An exposed asparagine, set in a loop beside a run of strand residues, is the landmark of this site on a putative phage head-tail adaptor from Clostridium. The binder is a nanobody, and residues are numbered sequentially along each chain, not by an antibody scheme. All structures and changes in binding described here are computed predictions, and none has been checked by measurement.

Target sequence: MDNLSRRLKNKIEVWGMTQCKNELGEVDYEEGKIKYIWAEIKCVTGSVKATTGDIIQVDMKYKFTIRSNSLKELRNDMFFKYKGQKYSIDYSIPNFKYKDSIEIYCTLEDVK

Starting nanobody: EVQLVESGGGLVQAGGSLRLSCVASGITVDLVQMAWYRQPPGNERDWVATIGGRGTAYADSVKGRFTVSRDNAKNTLYLQMNSLEPEDTATYYCWDMWNSIWGQGTLVTVSS

A model of the two together, with the target as the first chain:
């Protein structure tokens, strides 16, 4: 019936700059969790089609699929966390076949 | 309040080029996911390109011919369209994907 609901099996964290207070009670900003959302996560392996100058890509790229209504906005300074790993957001693409979802392409950041 | 104003459309011969502009107010184009869509006569709107914080993506039908960019100082999104074909005839819209805001569109007609 609703194949999207069956695919959105992973609870992920949406992070971004949030307002906080420092030790002196002054307004400050830091990275913080904004909310949890549900996502399908697929590793994009093998070929990223070569752009001019890029023949082979071995970056750890992931496609996160979410419901269109699960986020009201996605700012370019936001990122995802899942199972302790940080995923930088590269760009998003609406799902052309189904209008109820958005595909968000991410890069797994190096672990330090 | 968010406003998006497209311009730069017109009549062009096949093989020609146009550059479309989308001037934004109420949002900052480098902080959000921005996209170009087009609506061919009598058809649904189709995704053309996305520019995110860390990259760009293009529909297969325009890859290699169209380039999306932005000028943050002018708060303006651009679509450079080269090697235009009659099937590129459409009303072109810029889109703030996450705020669901559309402009009025700019008509591009490609004659054979």
């Amino acid at each position: 019936m609703d194949n999207l609901s069956r695919r959105l099996k992973n609870k992920i964290e949406v992070w971004g700059m949030t307002q906080c207070k420092n030790e002196l009670g002054e307004v400050d900003y830091e990275e913080g969790k904004i909310k949890y959302i549900w996502a399908e996560i697929k590793c994009v392996t093998g070929s990223v089609k070569a752009t001019t100058g890029d023949i082979i890509q071995v970056d750890m790229k992931y496609k996160f699929t979410i419901r269109s209504n699960s986020l009201k906005e996605l700012r370019n300074d936001m990122f995802f966390k899942y199972k302790g790993q940080k995923y930088s957001i590269d760009y998003s693409i609406p799902n052309f076949k189904y209008k109820d979802s958005i595909e968000i392409y991410c890069t797994l950041e190096d672990v330090k | 309040e968010v406003q998006l104003v497209e311009s730069g459309g017109g009549l062009v011969q096949a093989g020609g080029s146009l550059r479309l502009s989308c001037v934004a107010s109420g949002i900052t184009v480098d902080l959000v996911q921005m996209a170009w869509y087009r609506q061919p006569p009598g058809n649904e709107r189709d995704w053309v390109a996305t520019i995110g914080g860390r990259g760009t993506a293009y529909a297969d039908s325009v890859k290699g011919r169209f380039t999306v960019s932005r000028d943050n100082a002018k708060n303006t999104l651009y679509l450079q369209m080269n090697s235009l074909e009659p099937e590129d005839t459409a009303t072109y819209y810029c889109w703030d994907m996450w705020n669901s805001i559309w402009g009025q569109g700019t008509l591009v007609t490609v004659s054979s």

In the starting model, the binder's CDR1 backbone hydrogen-bonds to that asparagine, target Asn76. CDR2 lies along target residues 88 to 92, CDR3 reaches toward target Leu74 and Ile102, and the framework covers target Pro94 and Phe96. Every replacement is made in the binder, on the best design so far, called the baseline.

For the Trp98→Phe variant, predicted binding to the target improves. This CDR3 tryptophan lies against target Ile66, Leu71, Glu73, Leu74, Ile102 and Ile104, and hydrogen-bonds to target Ser92. Phenylalanine gives up that bond and the reach to Ile66 but keeps the rest. The smaller ring may fit this largely hydrophobic patch more comfortably. The design becomes the baseline.

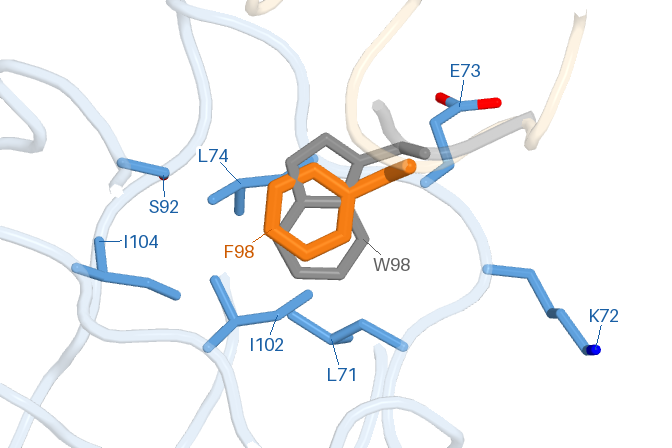
Trp98→Phe, with the old side chain in gray, the new one in orange, and target residues including Leu71, Leu74, Ser92 and Ile102 in blue. These views use one predicted model apiece and draw its polar contacts as dashes; a bond that most other predictions lack is treated as absent in the text.

The prediction for Leu31→Ile + Gly52→Ala + Gly53→Glu is a large setback. In the baseline, binder Leu31 and Gly53 hydrogen-bond through their backbones to target Asn76, Gly53 also bonds to the backbone of target Asp90, and Gly52 only grazes the surface. The variant cannot be placed reliably. Added side chains could crowd the CDR2 turn, and glutamate could repel Asp90, but the effects cannot be separated. The baseline stands.

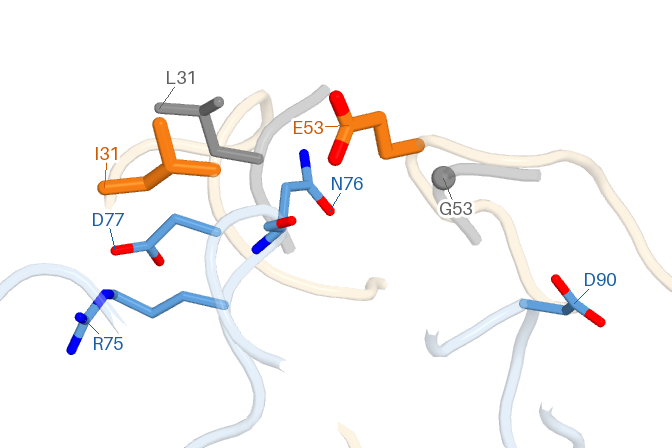
Leu31→Ile and Gly53→Glu near target Arg75, Asn76, Asp77 and Asp90.

With Gly53→Pro, the binder's modelled hold on the target tightens. The glycine's backbone bonds to target Asn76 and Asp90 give way to packing of the proline ring against the same residues. Binder Arg54 gains a bond to the backbone of target Ile89 while losing polar links to target Ser88 and Glu109, and binder Gln33 loses its bond to Asn76. A stiffer, better-packed turn plausibly outweighs these losses. Pro53 is carried forward.

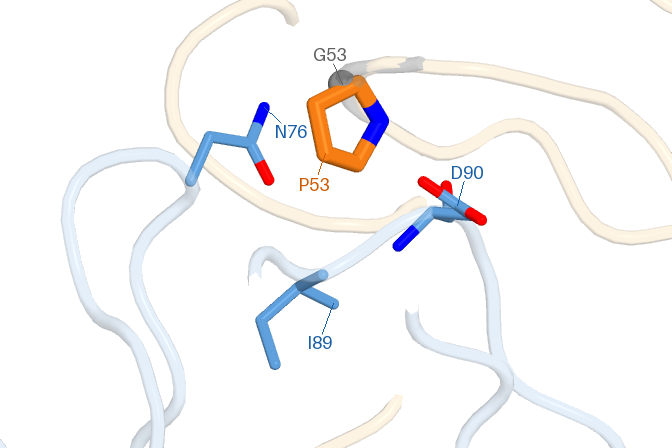
Gly53→Pro beside target Asn76, Ile89 and Asp90.

No real effect on affinity is expected from Leu31→Met. Either residue at this CDR1 position makes the same backbone-to-backbone hydrogen bond with target Asn76, which probably explains why the exchange of side chains matters little. The baseline keeps Leu31.

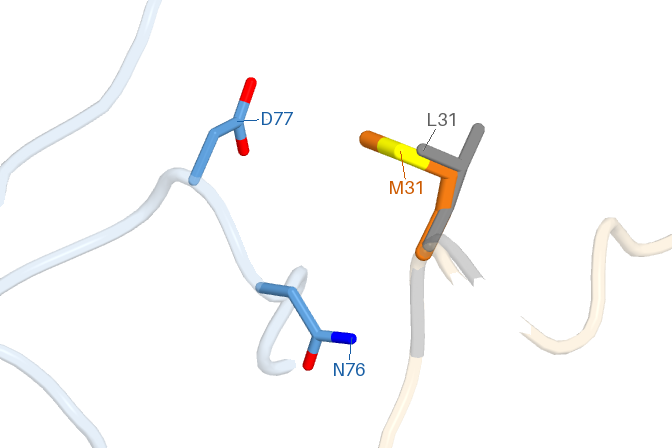
Leu31→Met next to target Asn76 and Asp77.

Modelled against the target, Val32→Thr + Pro53→Lys + Phe98→Trp shows a large loss in affinity. Before the change, the binder's Val32 backbone bonds to target Asn76, Pro53 rests on Asn76 and Asp90, and Phe98 occupies the hydrophobic patch. Afterward there is no dependable model of the complex. Removing both earlier gains is a likely contributor, though the threonine may add to the cost. The design is dropped.

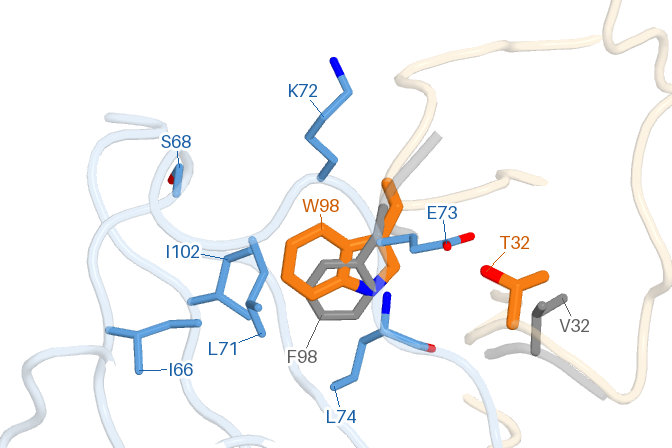
Phe98→Trp and Val32→Thr, with target residues including Ile66, Leu71, Leu74 and Ile102.

What Val32→Ser does is reduce predicted binding. Valine's backbone bond to target Asn76 fades to a marginal contact, and the neighbouring binder Gln33 stops packing against target Tyr91 and Ser92. A hydrophobic side chain here may hold CDR1 in shape in a way that small, polar serine cannot. Valine stays.

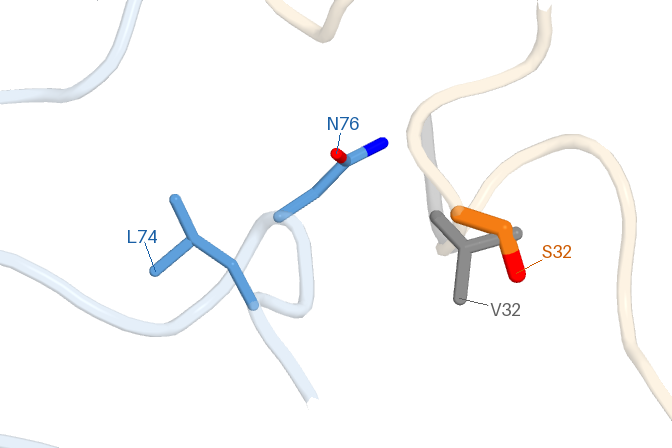
Val32→Ser near target Leu74 and Asn76.

For the Phe98→Thr variant, computed binding deteriorates sharply. The baseline ring touches target Glu73, Leu74, Ile102 and Ile104, whereas the threonine design finds no convincing position on the target. A short, partly polar side chain presumably leaves too much of the patch uncovered. Phe98 remains.

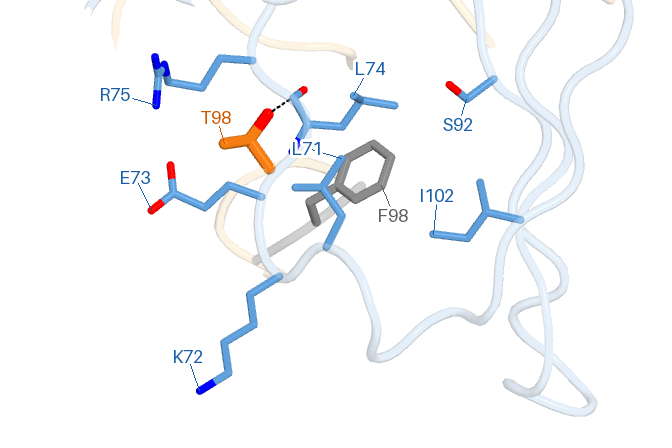
Phe98→Thr among target residues including Leu71, Glu73, Leu74 and Ile102.

The prediction for Arg54→Asn is a neutral change. This CDR2 arginine forms a salt bridge with target Asp90 and a hydrogen bond to the backbone of target Ile89. Asparagine trades these for a hydrogen bond to Asp90, while keeping the packing and backbone pairing with that residue. The positive charge therefore seems dispensable, but the baseline retains Arg54.

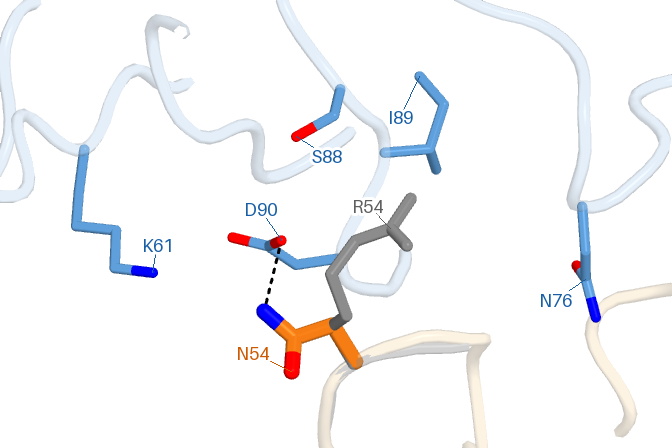
Arg54→Asn with target residues including Ser88, Ile89 and Asp90.

With Asp30→Ser + Pro53→Gly + Phe98→Trp, the predicted hold on the target loosens. Binder Ser30 keeps the aspartate's backbone bond to target Asn76. Gly53 recovers its backbone bonds to Asn76 and Asp90 in place of proline's packing, and Trp98 covers much the same patch as phenylalanine. The result fits the undoing of two favourable replacements, although serine's share is unknown. None of the three is adopted.

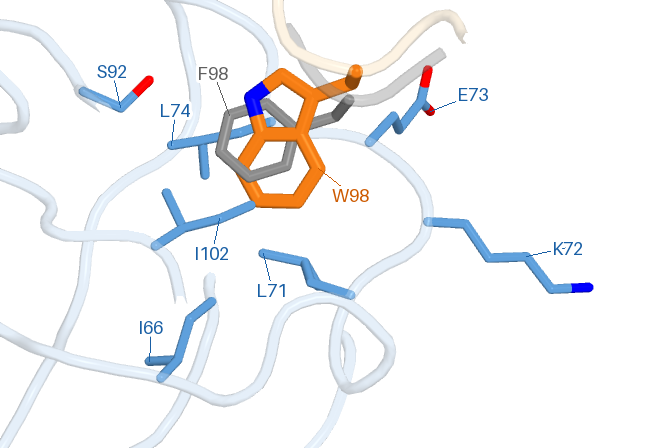
Phe98→Trp with target residues including Leu71, Glu73, Leu74 and Ile102.

The expected effect of Phe98→Leu on affinity is detrimental. Leucine keeps contact with target Glu73, Leu74 and Ile102 and touches Leu71, but no longer reaches Ile104. Hydrophobicity alone appears insufficient here, and a flat ring may fill the space better. The baseline is unchanged.

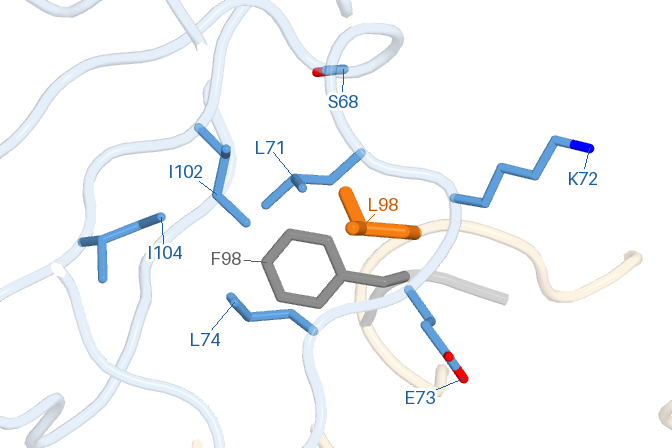
Phe98→Leu facing target residues including Leu71, Leu74, Ile102 and Ile104.

Modelled against the target, Val32→Ile + Met97→Phe + Asn99→Gly shows a gain in affinity. In CDR3, the baseline's Met97 packs only against target Ser92, while Phe97 extends over Ile93, Pro94 and Ile102 as well. Binder Ile32 keeps the backbone bond to target Asn76, position 99 makes no lasting contact in either form, and binder Thr50 gains packing against Ser92. The new ring's nonpolar coverage is the most visible explanation, but the other replacements may contribute. All three enter the baseline.

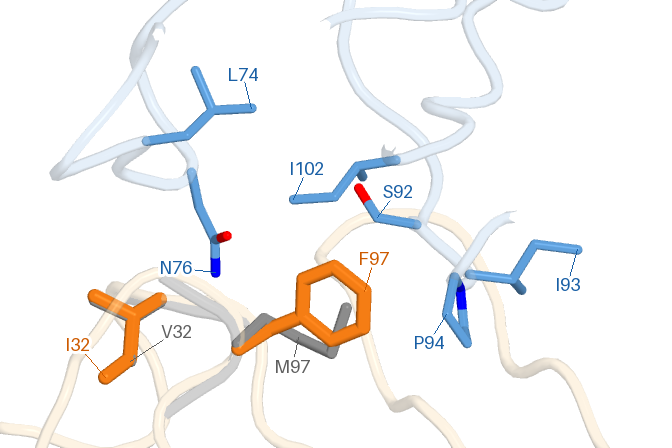
Met97→Phe and Val32→Ile, with target residues including Asn76, Ser92, Ile93, Pro94 and Ile102.

What Phe97→Ser does is greatly reduce predicted binding. Serine merely brushes target Ser92 and Ile102 and leaves Ile93 and Pro94 altogether. Binder Thr50 and Pro53 also lose packing along the target strand, suggesting that the ring helps seat CDR2 too. Phe97 is kept.

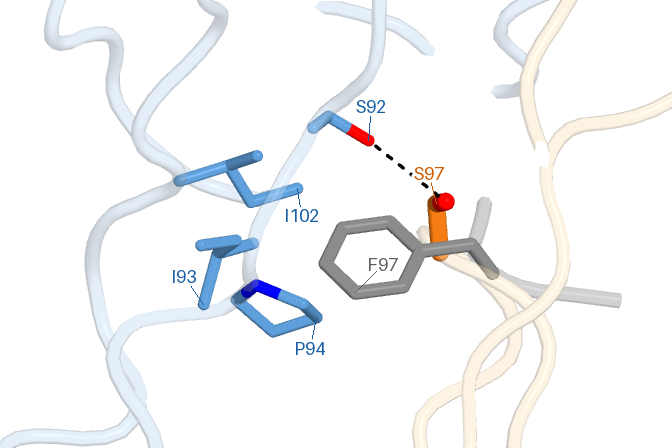
Phe97→Ser over target Ser92, Ile93, Pro94 and Ile102.

For the Gln33→Asn + Thr50→Ser + Gly52→Arg variant, predicted binding deteriorates severely. Binder Gln33 and Thr50 both pack against and hydrogen-bond to target Ser92 in the baseline, while Gly52 lightly touches target Asp90 and Tyr91. No trustworthy arrangement emerges for the variant. The smaller side chains may lose their grip on Ser92, or arginine may not fit where glycine sits. The design is set aside.

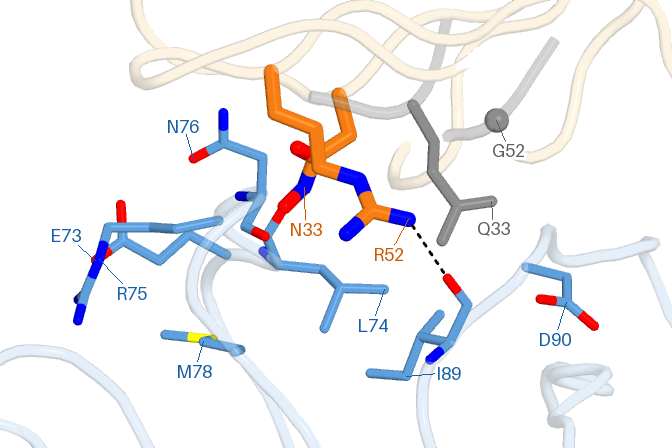
Gln33→Asn and Gly52→Arg, with target residues including Leu74, Asn76, Ile89 and Asp90.

The prediction for Phe97→Thr is a major setback. Of the surface under the ring, threonine retains only target Pro94. Binder Gln33 and Thr50 stop packing against target Ser92, and framework Trp47 loses Pro94. As with serine, a small polar residue seems unable to span this surface, and the baseline stands.

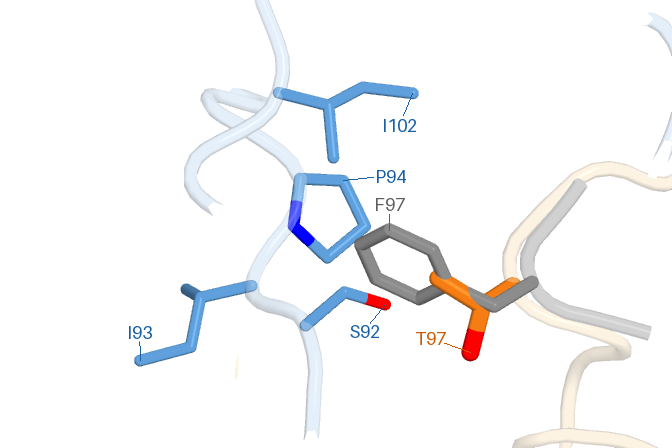
Phe97→Thr beside target Ser92, Ile93, Pro94 and Ile102.

With Ile32→Leu + Arg54→Leu + Thr56→Arg, the modelled hold loosens greatly. In the baseline, binder Ile32 bonds to target Asn76, Arg54 bonds to target Ile89 and Asp90, and Thr56 skims target Tyr91. The variant's placement is too uncertain for contacts to explain the loss. Leucine's side chain offers Asp90 no polar partner, but any of the three could be responsible. None is kept.

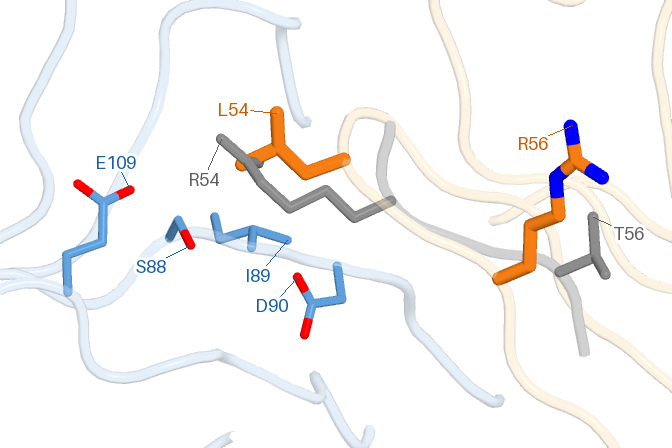
Arg54→Leu and Thr56→Arg near target Ser88, Ile89, Asp90 and Glu109.

The expected effect of Leu31→Ile + Arg54→Asp + Phe97→Ser on affinity is strongly detrimental. These binder positions normally meet target Asn76, Asp90 and the surface around Pro94, respectively, and the variant yields no reliable complex. Ser97 is already very costly alone, and an aspartate facing target Asp90 may add repulsion. The baseline holds.

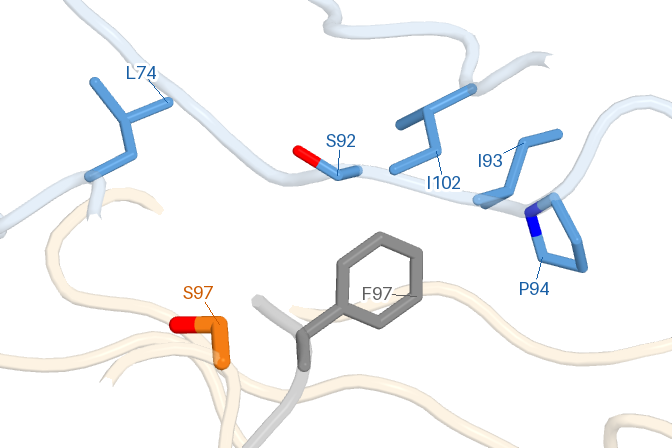
Phe97→Ser, with the variant laid onto the baseline's pose, near target Leu74, Ser92, Ile93, Pro94 and Ile102.

Modelled against the target, Phe97→Trp shows a large loss in affinity. The larger ring leaves target Ile93 and Pro94 for Ile66, Leu71, Glu73, Leu74 and Ile104, while binder Phe98 loses its contact with Ile104. The neighbouring rings apparently compete for one patch, so touching more residues brings no benefit. Phenylalanine stays.

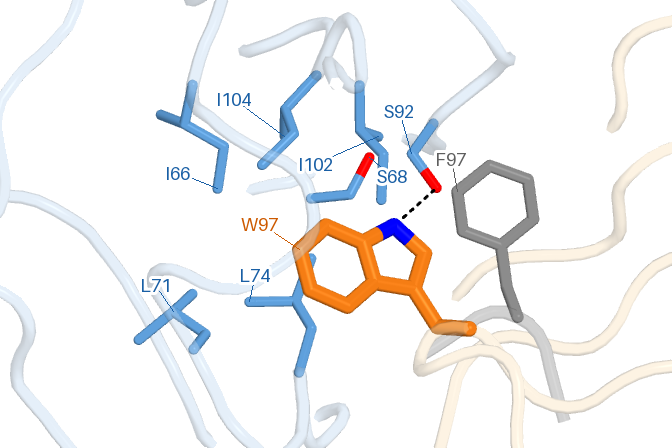
Phe97→Trp among target residues including Ile66, Leu71, Leu74, Ile102 and Ile104.

What Leu31→Pro does is cut predicted binding steeply. The backbone bond to target Asn76 survives, so the local contact does not explain the result. Elsewhere, binder Thr50 loses packing against target Ser92, and Pro53 against target Ile89 and Asp90. Proline may distort CDR1 enough to shift CDR2. It is not adopted.

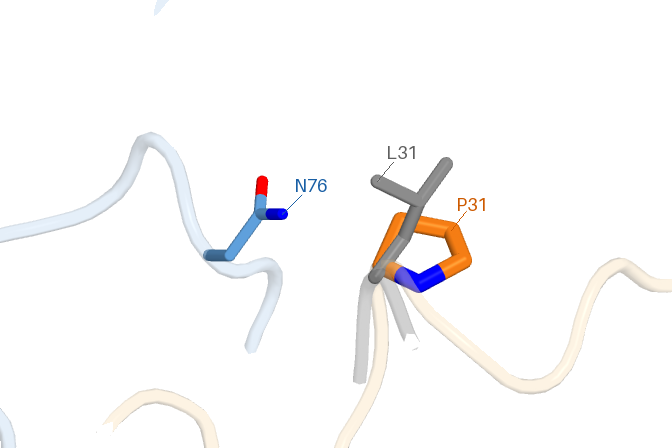
Leu31→Pro beside target Asn76.

The best design overall carries Val32→Ile + Gly53→Pro + Met97→Phe + Trp98→Phe + Asn99→Gly. It is predicted to bind far better than the starting nanobody, with moderate confidence in the modelled interface.

Final nanobody: EVQLVESGGGLVQAGGSLRLSCVASGITVDLIQMAWYRQPPGNERDWVATIGPRGTAYADSVKGRFTVSRDNAKNTLYLQMNSLEPEDTATYYCWDFFGSIWGQGTLVTVSS

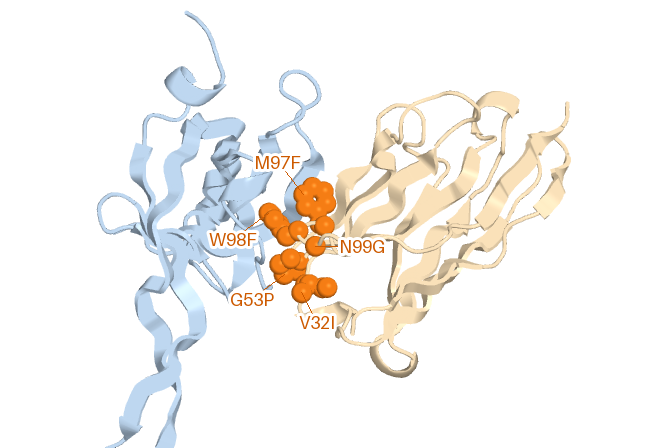
The whole final complex, with the target in pale blue, the binder in pale orange, and side chains that differ from the start as orange spheres.

For this target, the predictions favour adjacent phenylalanines in CDR3. Binder Phe97 covers target Ser92, Ile93, Pro94 and Ile102, while Phe98 fills the patch around target Leu71, Leu74 and Ile104. Small polar residues fare very poorly at either position, tryptophan does worse than phenylalanine at both, and leucine falls short at 98.

In CDR2, the models prefer proline at 53, packed against target Asn76 and Asp90, and accept arginine or asparagine at 54 as a partner for Asp90. CDR1 holds target Asn76 through its backbone and appears to need a hydrophobic residue such as valine or isoleucine at 32. Leucine or methionine serves at 31, whereas proline there and serine at 32 weaken predicted binding.

The best model also keeps binder Gln33 and Thr50 on target Ser92, framework Trp47 on target Ile93, Pro94 and Phe96, and framework Glu44 paired with target Lys99, though none of these is tested alone. Replacing binder Gly52, or putting a charge at 53 or an acid at 54, is best avoided, with the caveat that the evidence comes only from combined replacements.